Target, a PqqD family protein from Nitrogeniibacter: MTDPVLASVGARAACVAIHPGRSLALSPEWQEDEPSILFDRNSGDYWVIAPTARQWIEHLMHSAHAIPAEFLIEAVPPEVRDDAETALKQLIKLDIFRDSSD

Starting minibinder, 75 residues: NGYYFYIDDKGNLVKSWRPKGKLPPKKTFLKWLRRIKEFVESKDVSEEEKKKVRKKLKKNLKIYLKEKKKEEKQQ

Computed backbone of the complex, before any changes:
Amino acid sequence: MTDPVLASVGARAACVAIHPGRSLALSPEWQEDEPSILFDRNSGDYWVIAPTARQWIEHLMHSAHAIPAEFLIEAVPPEVRDDAETALKQLIKLDIFRDSSD
Amino acid sequence: NGYYFYIDDKGNLVKSWRPKGKLPPKKTFLKWLRRIKEFVESKDVSEEEKKKVRKKLKKNLKIYLKEKKKEEKQQ
């Protein structure tokens, strides 16, 4: 069997969806590549989010199913994938996304 | 939550209470506070939820001003 580090890496969420406790709204895109505002109607929480996070949220809001986390990460350029991994973990930690096995 | 906002030079989501870099200029910070207020006020949500957002924005402004003065004193 391979080492425990490989098992630890496999702890990344397999799929993600919008957290079911959220009712999200996105601000308009004011200028190309400018950040957007994400607002949760249920809590009154808001965040200023990067265009990549906006694209992920829009995709999940229009999807009937959880989406493999790999698809979100692979959609960004390789040189910023570490930043994308960090953003994904933060979105889960903030209960904006939910870790889902499907 | 979103009561602290910080937009780094790449436009990334706020990760920290206390970013290591310089705080945004006051004009930039106030622009974003206004955008948040106007966007939330346009939503079909209760007046109670709108009050919560106004309170968070007021708190964020107080914190920003305090931290900005500390930054300027170190010049």

The site centres on the target's strands, where I37, F39, Y46 and V48 offer a largely nonpolar surface. Its loops supply W30, E34 and R41, and a helical region carries D83, A87, Q90 and L94. The binder approaches with two helices and two strands. Every structure and outcome here is computed, not measured.

Each round is compared with the reference, the best design so far, which at first is the starting design.

## Round 1: positions 13 and 49

Problem: What happens with L to I at position 13, in the binder's second strand, and E to S at position 49, in its second helix?

Solution: The pair ranks better and becomes the reference. Binder L13 rests against target I49, whereas I13 has no lasting contact. Binder E49 hydrogen-bonds to the backbone of target G44, while the shorter S49 only grazes target R41. Lost contacts do not explain a gain, though the binder also shifts position, and neither substitution can be credited alone.

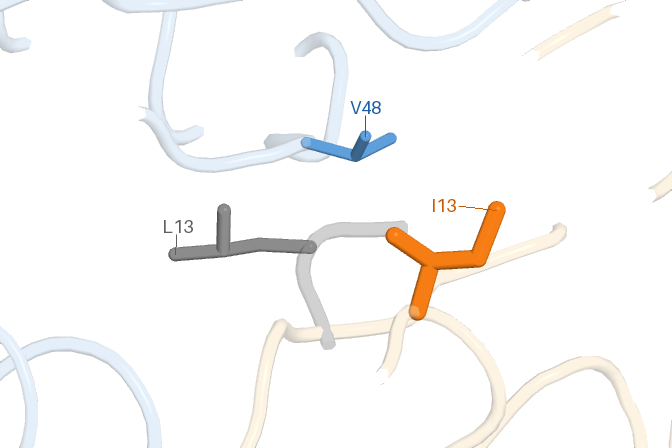
L to I at position 13 near target V48, with the old side chain gray, the new one orange and the target blue. Only one of the repeated predictions is pictured each time, with dashes for its possible hydrogen bonds; the text goes by what most predictions agree on, which may be fewer bonds.

## Round 2: positions 6 and 7

Problem: How does the first strand take Y to F at position 6 and I to P at position 7?

Solution: The variant ranks about the same, so the reference stays. Binder Y6 brushes target V48 and binder I7 lies against target Y46. Neither replacement holds a contact, and the binder moves. Proline usually suits strands poorly, but the pair shows no net cost.

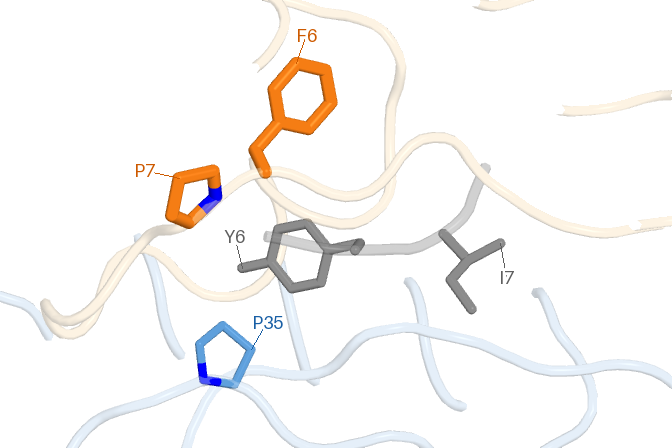
Y to F at position 6 and I to P at position 7, with target P35.

## Round 3: position 9

Problem: Does D to T at position 9, in a binder loop, matter?

Solution: It is expected to make little difference and is not kept. Binder D9 just reaches target L94, and T9 has no regular partner, so the lost charge probably contributes little here.

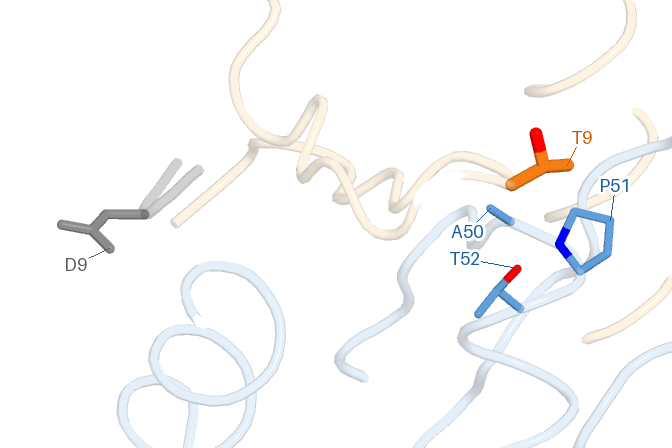
D to T at position 9, with target A50, P51 and T52.

## Round 4: position 35

Problem: What follows from R to L at position 35, in the first helix?

Solution: The design ranks worse. Binder R35 lies against target W30 and forms a salt bridge with target E34. Leucine could offer nonpolar contact but cannot pair with a carboxylate, a plausible reason for the drop. The variant has no reliably predicted placement, so its own contacts are unknown.

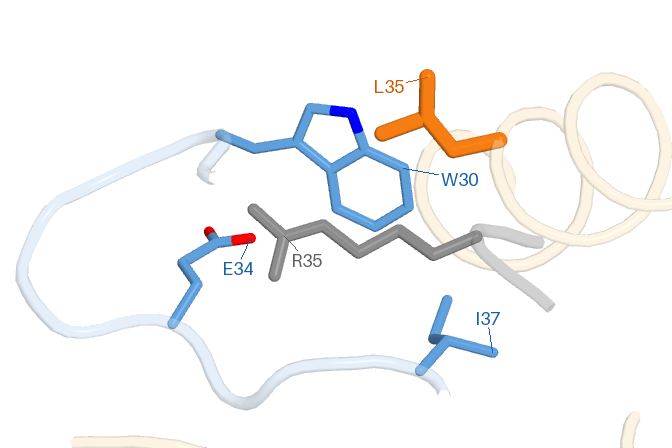
R to L at position 35, with target W30, E34 and I37.

## Round 5: positions 57 and 60

Problem: How does the second helix fare with L to E at position 57 and N to I at position 60?

Solution: Together they are expected to hurt. Both original residues meet target Y46, binder L57 by packing and binder N60 by a hydrogen bond. Glutamate puts charge beside the ring, and isoleucine has no side-chain hydrogen-bonding group. Either could account for the loss, and the variant's placement is uncertain.

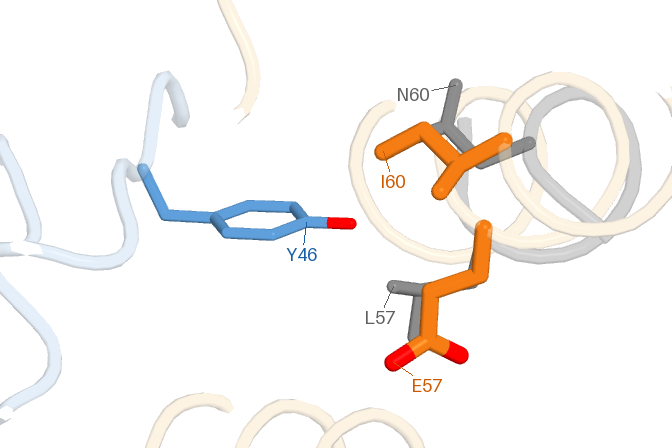
L to E at position 57 and N to I at position 60, with target Y46.

## Round 6: positions 36 and 39

Problem: What comes of I to V at position 36 and F to N at position 39, both in the first helix?

Solution: This pair ranks far worse. Binder I36 presses on target I37 and Y46, while binder F39 spans target A25, L26, S27, I37 and F39. Both replacements are smaller and asparagine is polar, so this nonpolar patch is probably left underfilled. No dependable complex emerges, and the two effects cannot be separated.

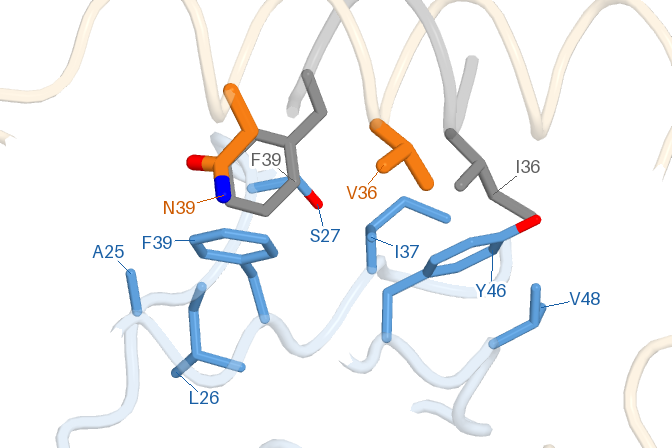
I to V at position 36 and F to N at position 39, with target A25, L26, S27, I37, F39 and Y46.

## Round 7: position 40

Problem: What is the effect of V to M at position 40, in the first helix?

Solution: It is expected to hurt. Binder V40 sits against the ring of target F39. Methionine is also nonpolar but longer and more flexible, so it may crowd that spot. The modelled arrangement is too uncertain to confirm this.

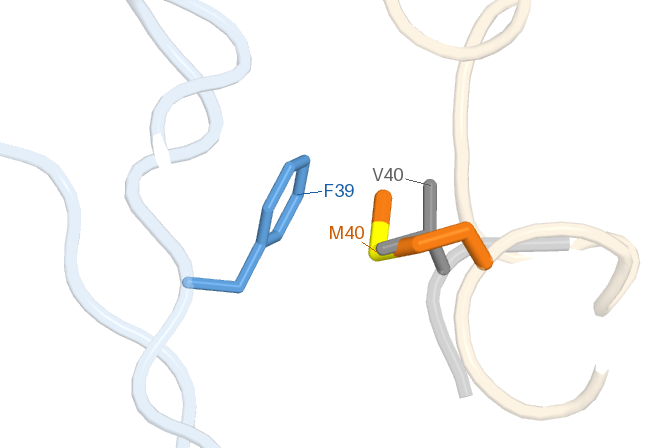
V to M at position 40, with target F39.

## Round 8: position 39

Problem: How does F to H at binder position 39 compare with the reference?

Solution: It ranks far worse, with no trustworthy placement. Histidine keeps a flat ring, but a smaller, more polar one. The patch that phenylalanine covers, including target L26, I37 and F39, appears to need more than aromatic shape.

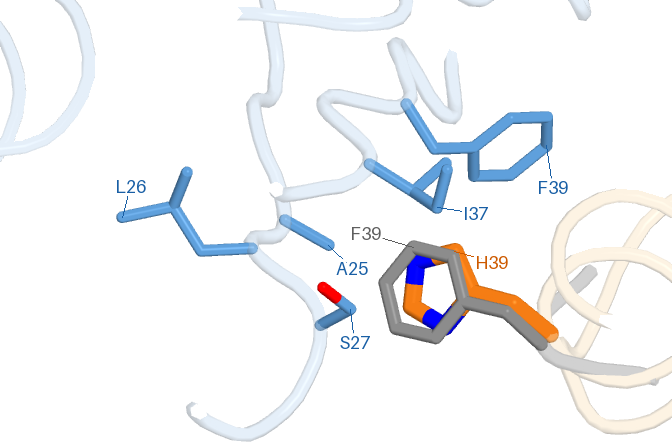
F to H at position 39, with target A25, L26, S27, I37 and F39.

## Round 9: position 35

Problem: What does R to F at binder position 35 do?

Solution: The variant ranks worse, and its position on the target is unresolved. Phenylalanine could in principle stack with target W30, but like leucine it gives up the salt bridge to target E34. Both results suggest that arginine's charge matters.

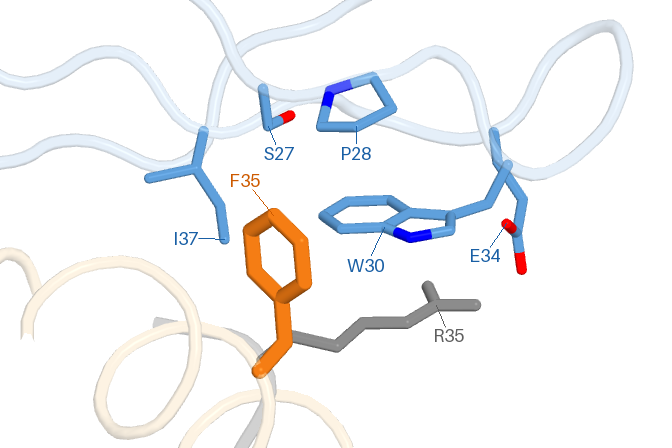
R to F at position 35, with target W30, E34 and I37.

## Round 10: position 39

Problem: Where does F to R at binder position 39 leave the design?

Solution: It is expected to hurt greatly, and no convincing complex is predicted. Arginine is large, but brings charge to the mostly nonpolar surface around target L26, I37 and F39. All three replacements tried here are more polar than phenylalanine, which may be their shared problem.

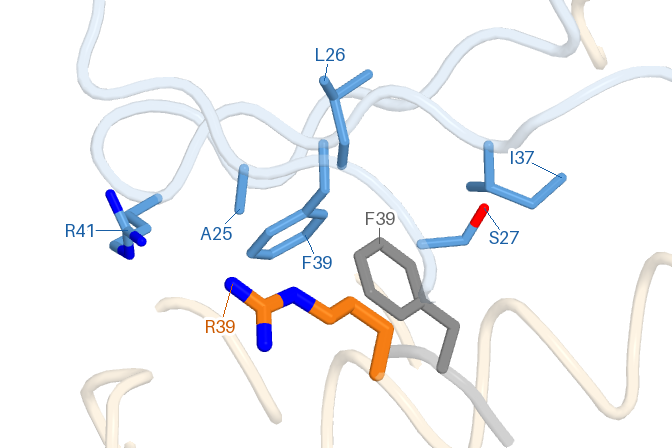
F to R at position 39, with target A25, L26, S27, I37, F39 and R41.

## Round 11: positions 43 and 52

Problem: What about K to R at position 43, in the loop between the helices, and K to R at position 52, in the second helix?

Solution: The ranking is essentially unchanged, and neither is kept. Binder R43 leans on target F39 just as lysine does. Binder K52 has no stable contact, and R52 only skims target S43. Charge and long side chains are preserved, which fits the outcome.

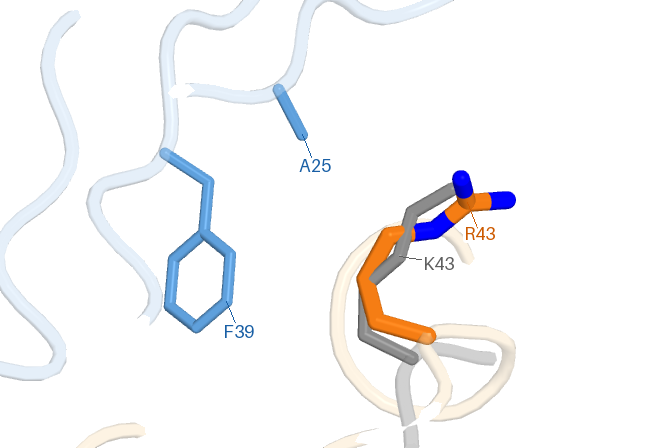
K to R at position 43, with target A25 and F39.

## Round 12: positions 4 and 35

Problem: How does Y to R at position 4, in the first strand, combine with R to L at position 35?

Solution: The combination ranks worse and cannot be placed with confidence. It replaces binder Y4, which lightly touches target A50, and again removes the salt bridge to target E34. Since leucine at position 35 ranks worse alone, little can be inferred about position 4.

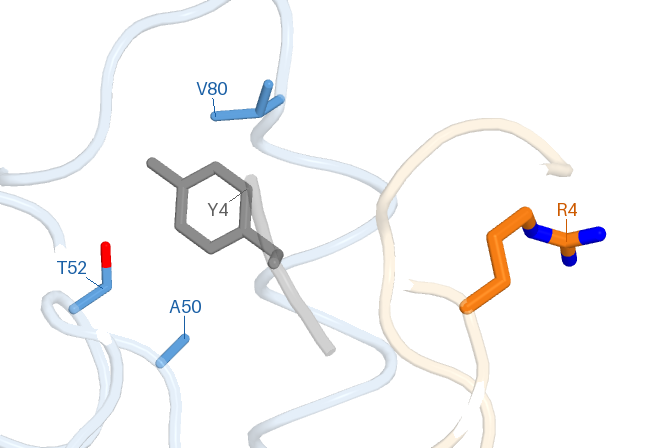
Y to R at position 4, with target A50, T52 and V80.

## Round 13: position 15

Problem: What results from K to L at position 15, in the second strand?

Solution: The design ranks far better and becomes the reference. Binder K15 makes only glancing contact with target Q90, whereas L15 settles against target V48. The binder shifts, and its W32 gains contact with target E34. An uncharged, nonpolar side chain probably lets this strand sit more comfortably beside the target's valine.

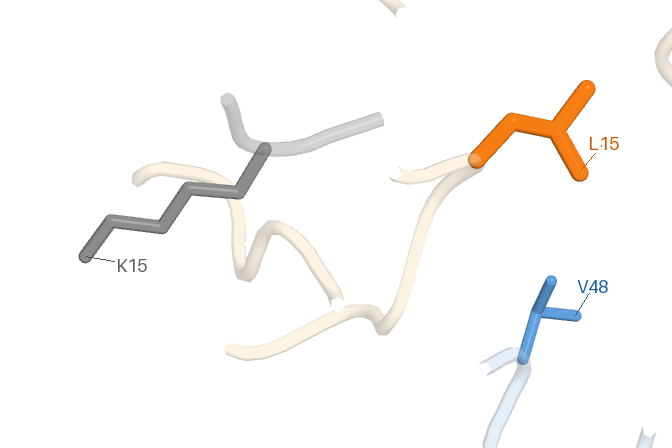
K to L at position 15, with target V48.

## Round 14: positions 7 and 56

Problem: What happens with I to R at position 7, in the first strand, and K to R at position 56, in the second helix?

Solution: The pair is expected to hurt greatly. Binder I7 grazes target L94, and R7 finds no steady partner. Binder R56 keeps lysine's salt bridge to target D45 and its packing against target Y46, and adds a hydrogen bond to the backbone of target G44. These contacts do not explain so large a drop, and neither substitution is tested alone.

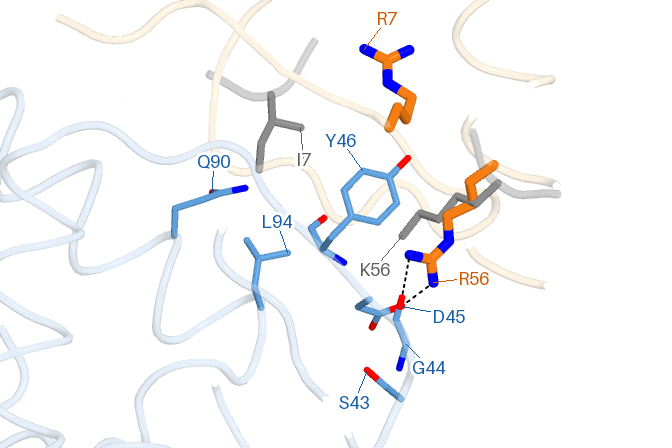
I to R at position 7 and K to R at position 56, with target G44, D45, Y46 and L94.

## Round 15: position 17

Problem: How does W to K at position 17, in a binder loop, turn out?

Solution: It ranks worse. Neither residue touches the target consistently, so direct contacts give no reason. The binder does move, hinting that tryptophan may help maintain its shape or orientation.

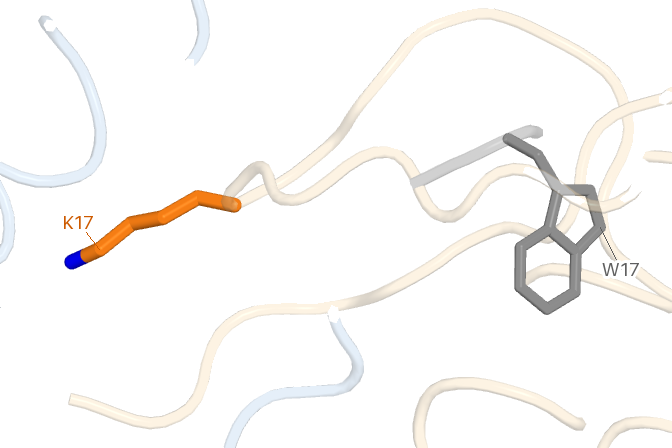
W to K at position 17, with no target residue near enough to draw.

## Round 16: positions 1 and 56

Problem: What follows from N to T at position 1, the binder's N-terminus, and K to L at position 56?

Solution: The variant ranks far worse. Binder N1 brushes target D33, a contact T1 lacks. Binder L56 still meets target Y46 but loses the salt bridge to target D45, and the binder shifts. That lost charge pair is a plausible cause, though it is not isolated, and round 14 falls sharply with the bridge intact.

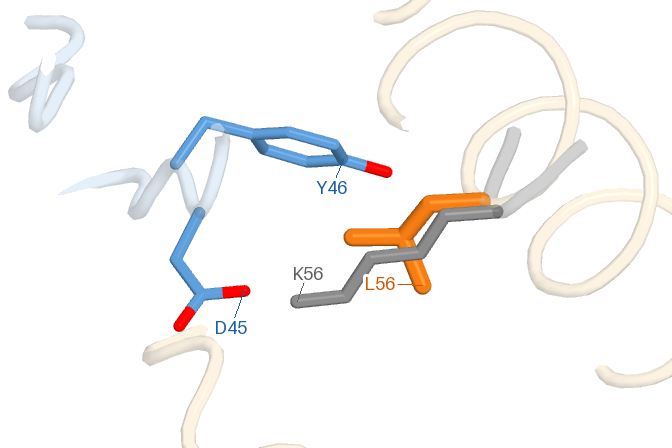
K to L at position 56, with target D45 and Y46.

## Round 17: positions 1 and 49

Problem: How do N to Q at binder position 1 and S to L at position 49 fare together?

Solution: They are expected to help, and both enter the reference. Binder Q1 loses the faint contact with target D33. Where binder S49 scarcely reaches target R41, L49 nestles against both R41 and G44, plausibly using the nonpolar part of the arginine side chain. Elsewhere, binder Y4 gains packing against target I49, and binder F5 forms a backbone-to-backbone hydrogen bond with target V48. The gain belongs to the pair.

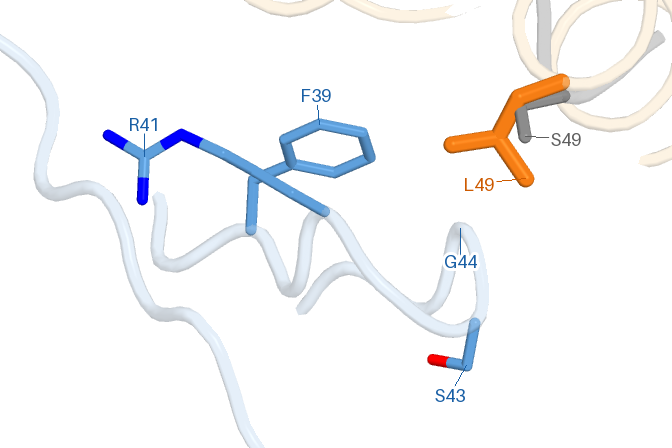
S to L at position 49, with target F39, R41, S43 and G44.

## Round 18: positions 17 and 67

Problem: What is the effect of W to K at position 17 with E to K at position 67, in the second helix?

Solution: The design ranks worse. In the current reference, binder W17 rests on target D83 and A87, contacts that K17 does not keep. Position 67 has no steady target contact either way. The binder shifts, its Y4 leaves target I49 and A50, and its F5 loses the backbone bond to target V48. Given round 15, losing tryptophan is the likelier cause.

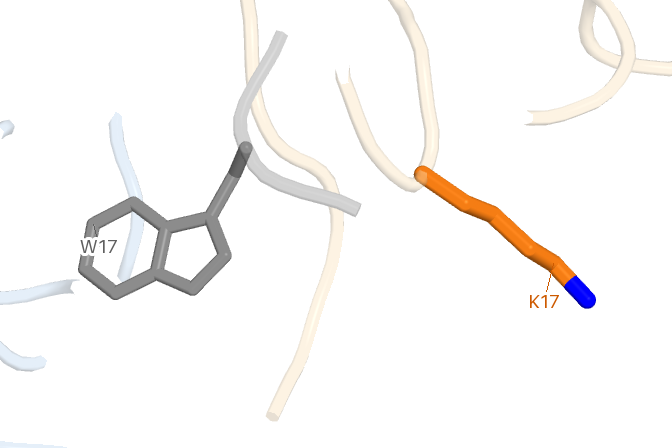
W to K at position 17, with no target residue within drawing range.

## The final design

The best design comes from round 17: QGYYFYIDDKGNIVLSWRPKGKLPPKKTFLKWLRRIKEFVESKDVSEELKKKVRKKLKKNLKIYLKEKKKEEKQQ

It ranks far better than the start and has a confidently predicted interface. It carries N to Q at position 1, L to I at position 13, K to L at position 15 and, by way of serine, E to L at position 49.

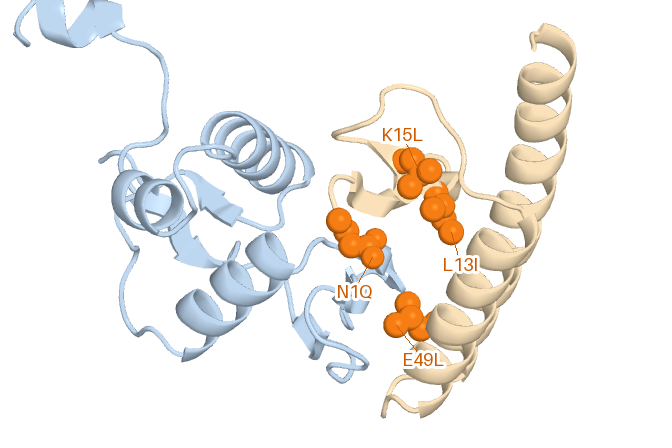
The final complex, with the target pale blue, the binder pale orange and side chains that differ from the start as orange spheres.

## What this target wants

The predictions favor nonpolar coverage of the target's strands. Binder F39 is the clearest case, with W32, I36 and a compact V40 alongside it. Binder V53 and L57 pack against target Y46, and binder N60 hydrogen-bonds to it. Around this core, they favor positive charges facing the target's acids: binder R35 at E34 and, less certainly, binder K56 at D45.

Leucine is favored over lysine at binder position 15, although its contact with target V48 is not evident in the final model. Leucine also appears to suit position 49, beside target R41 and G44. The modelled interface extends through binder Y4, F5 and Y6 along target W47 to A50, and through binder W17 onto target D83 and A87.

The predictions argue against polar or charged residues at binder position 39, nonpolar replacements for arginine at 35, methionine at 40 and lysine at 17. They also disfavor the paired substitutions tried at 7 and 56, at 1 and 56, and at 57 and 60.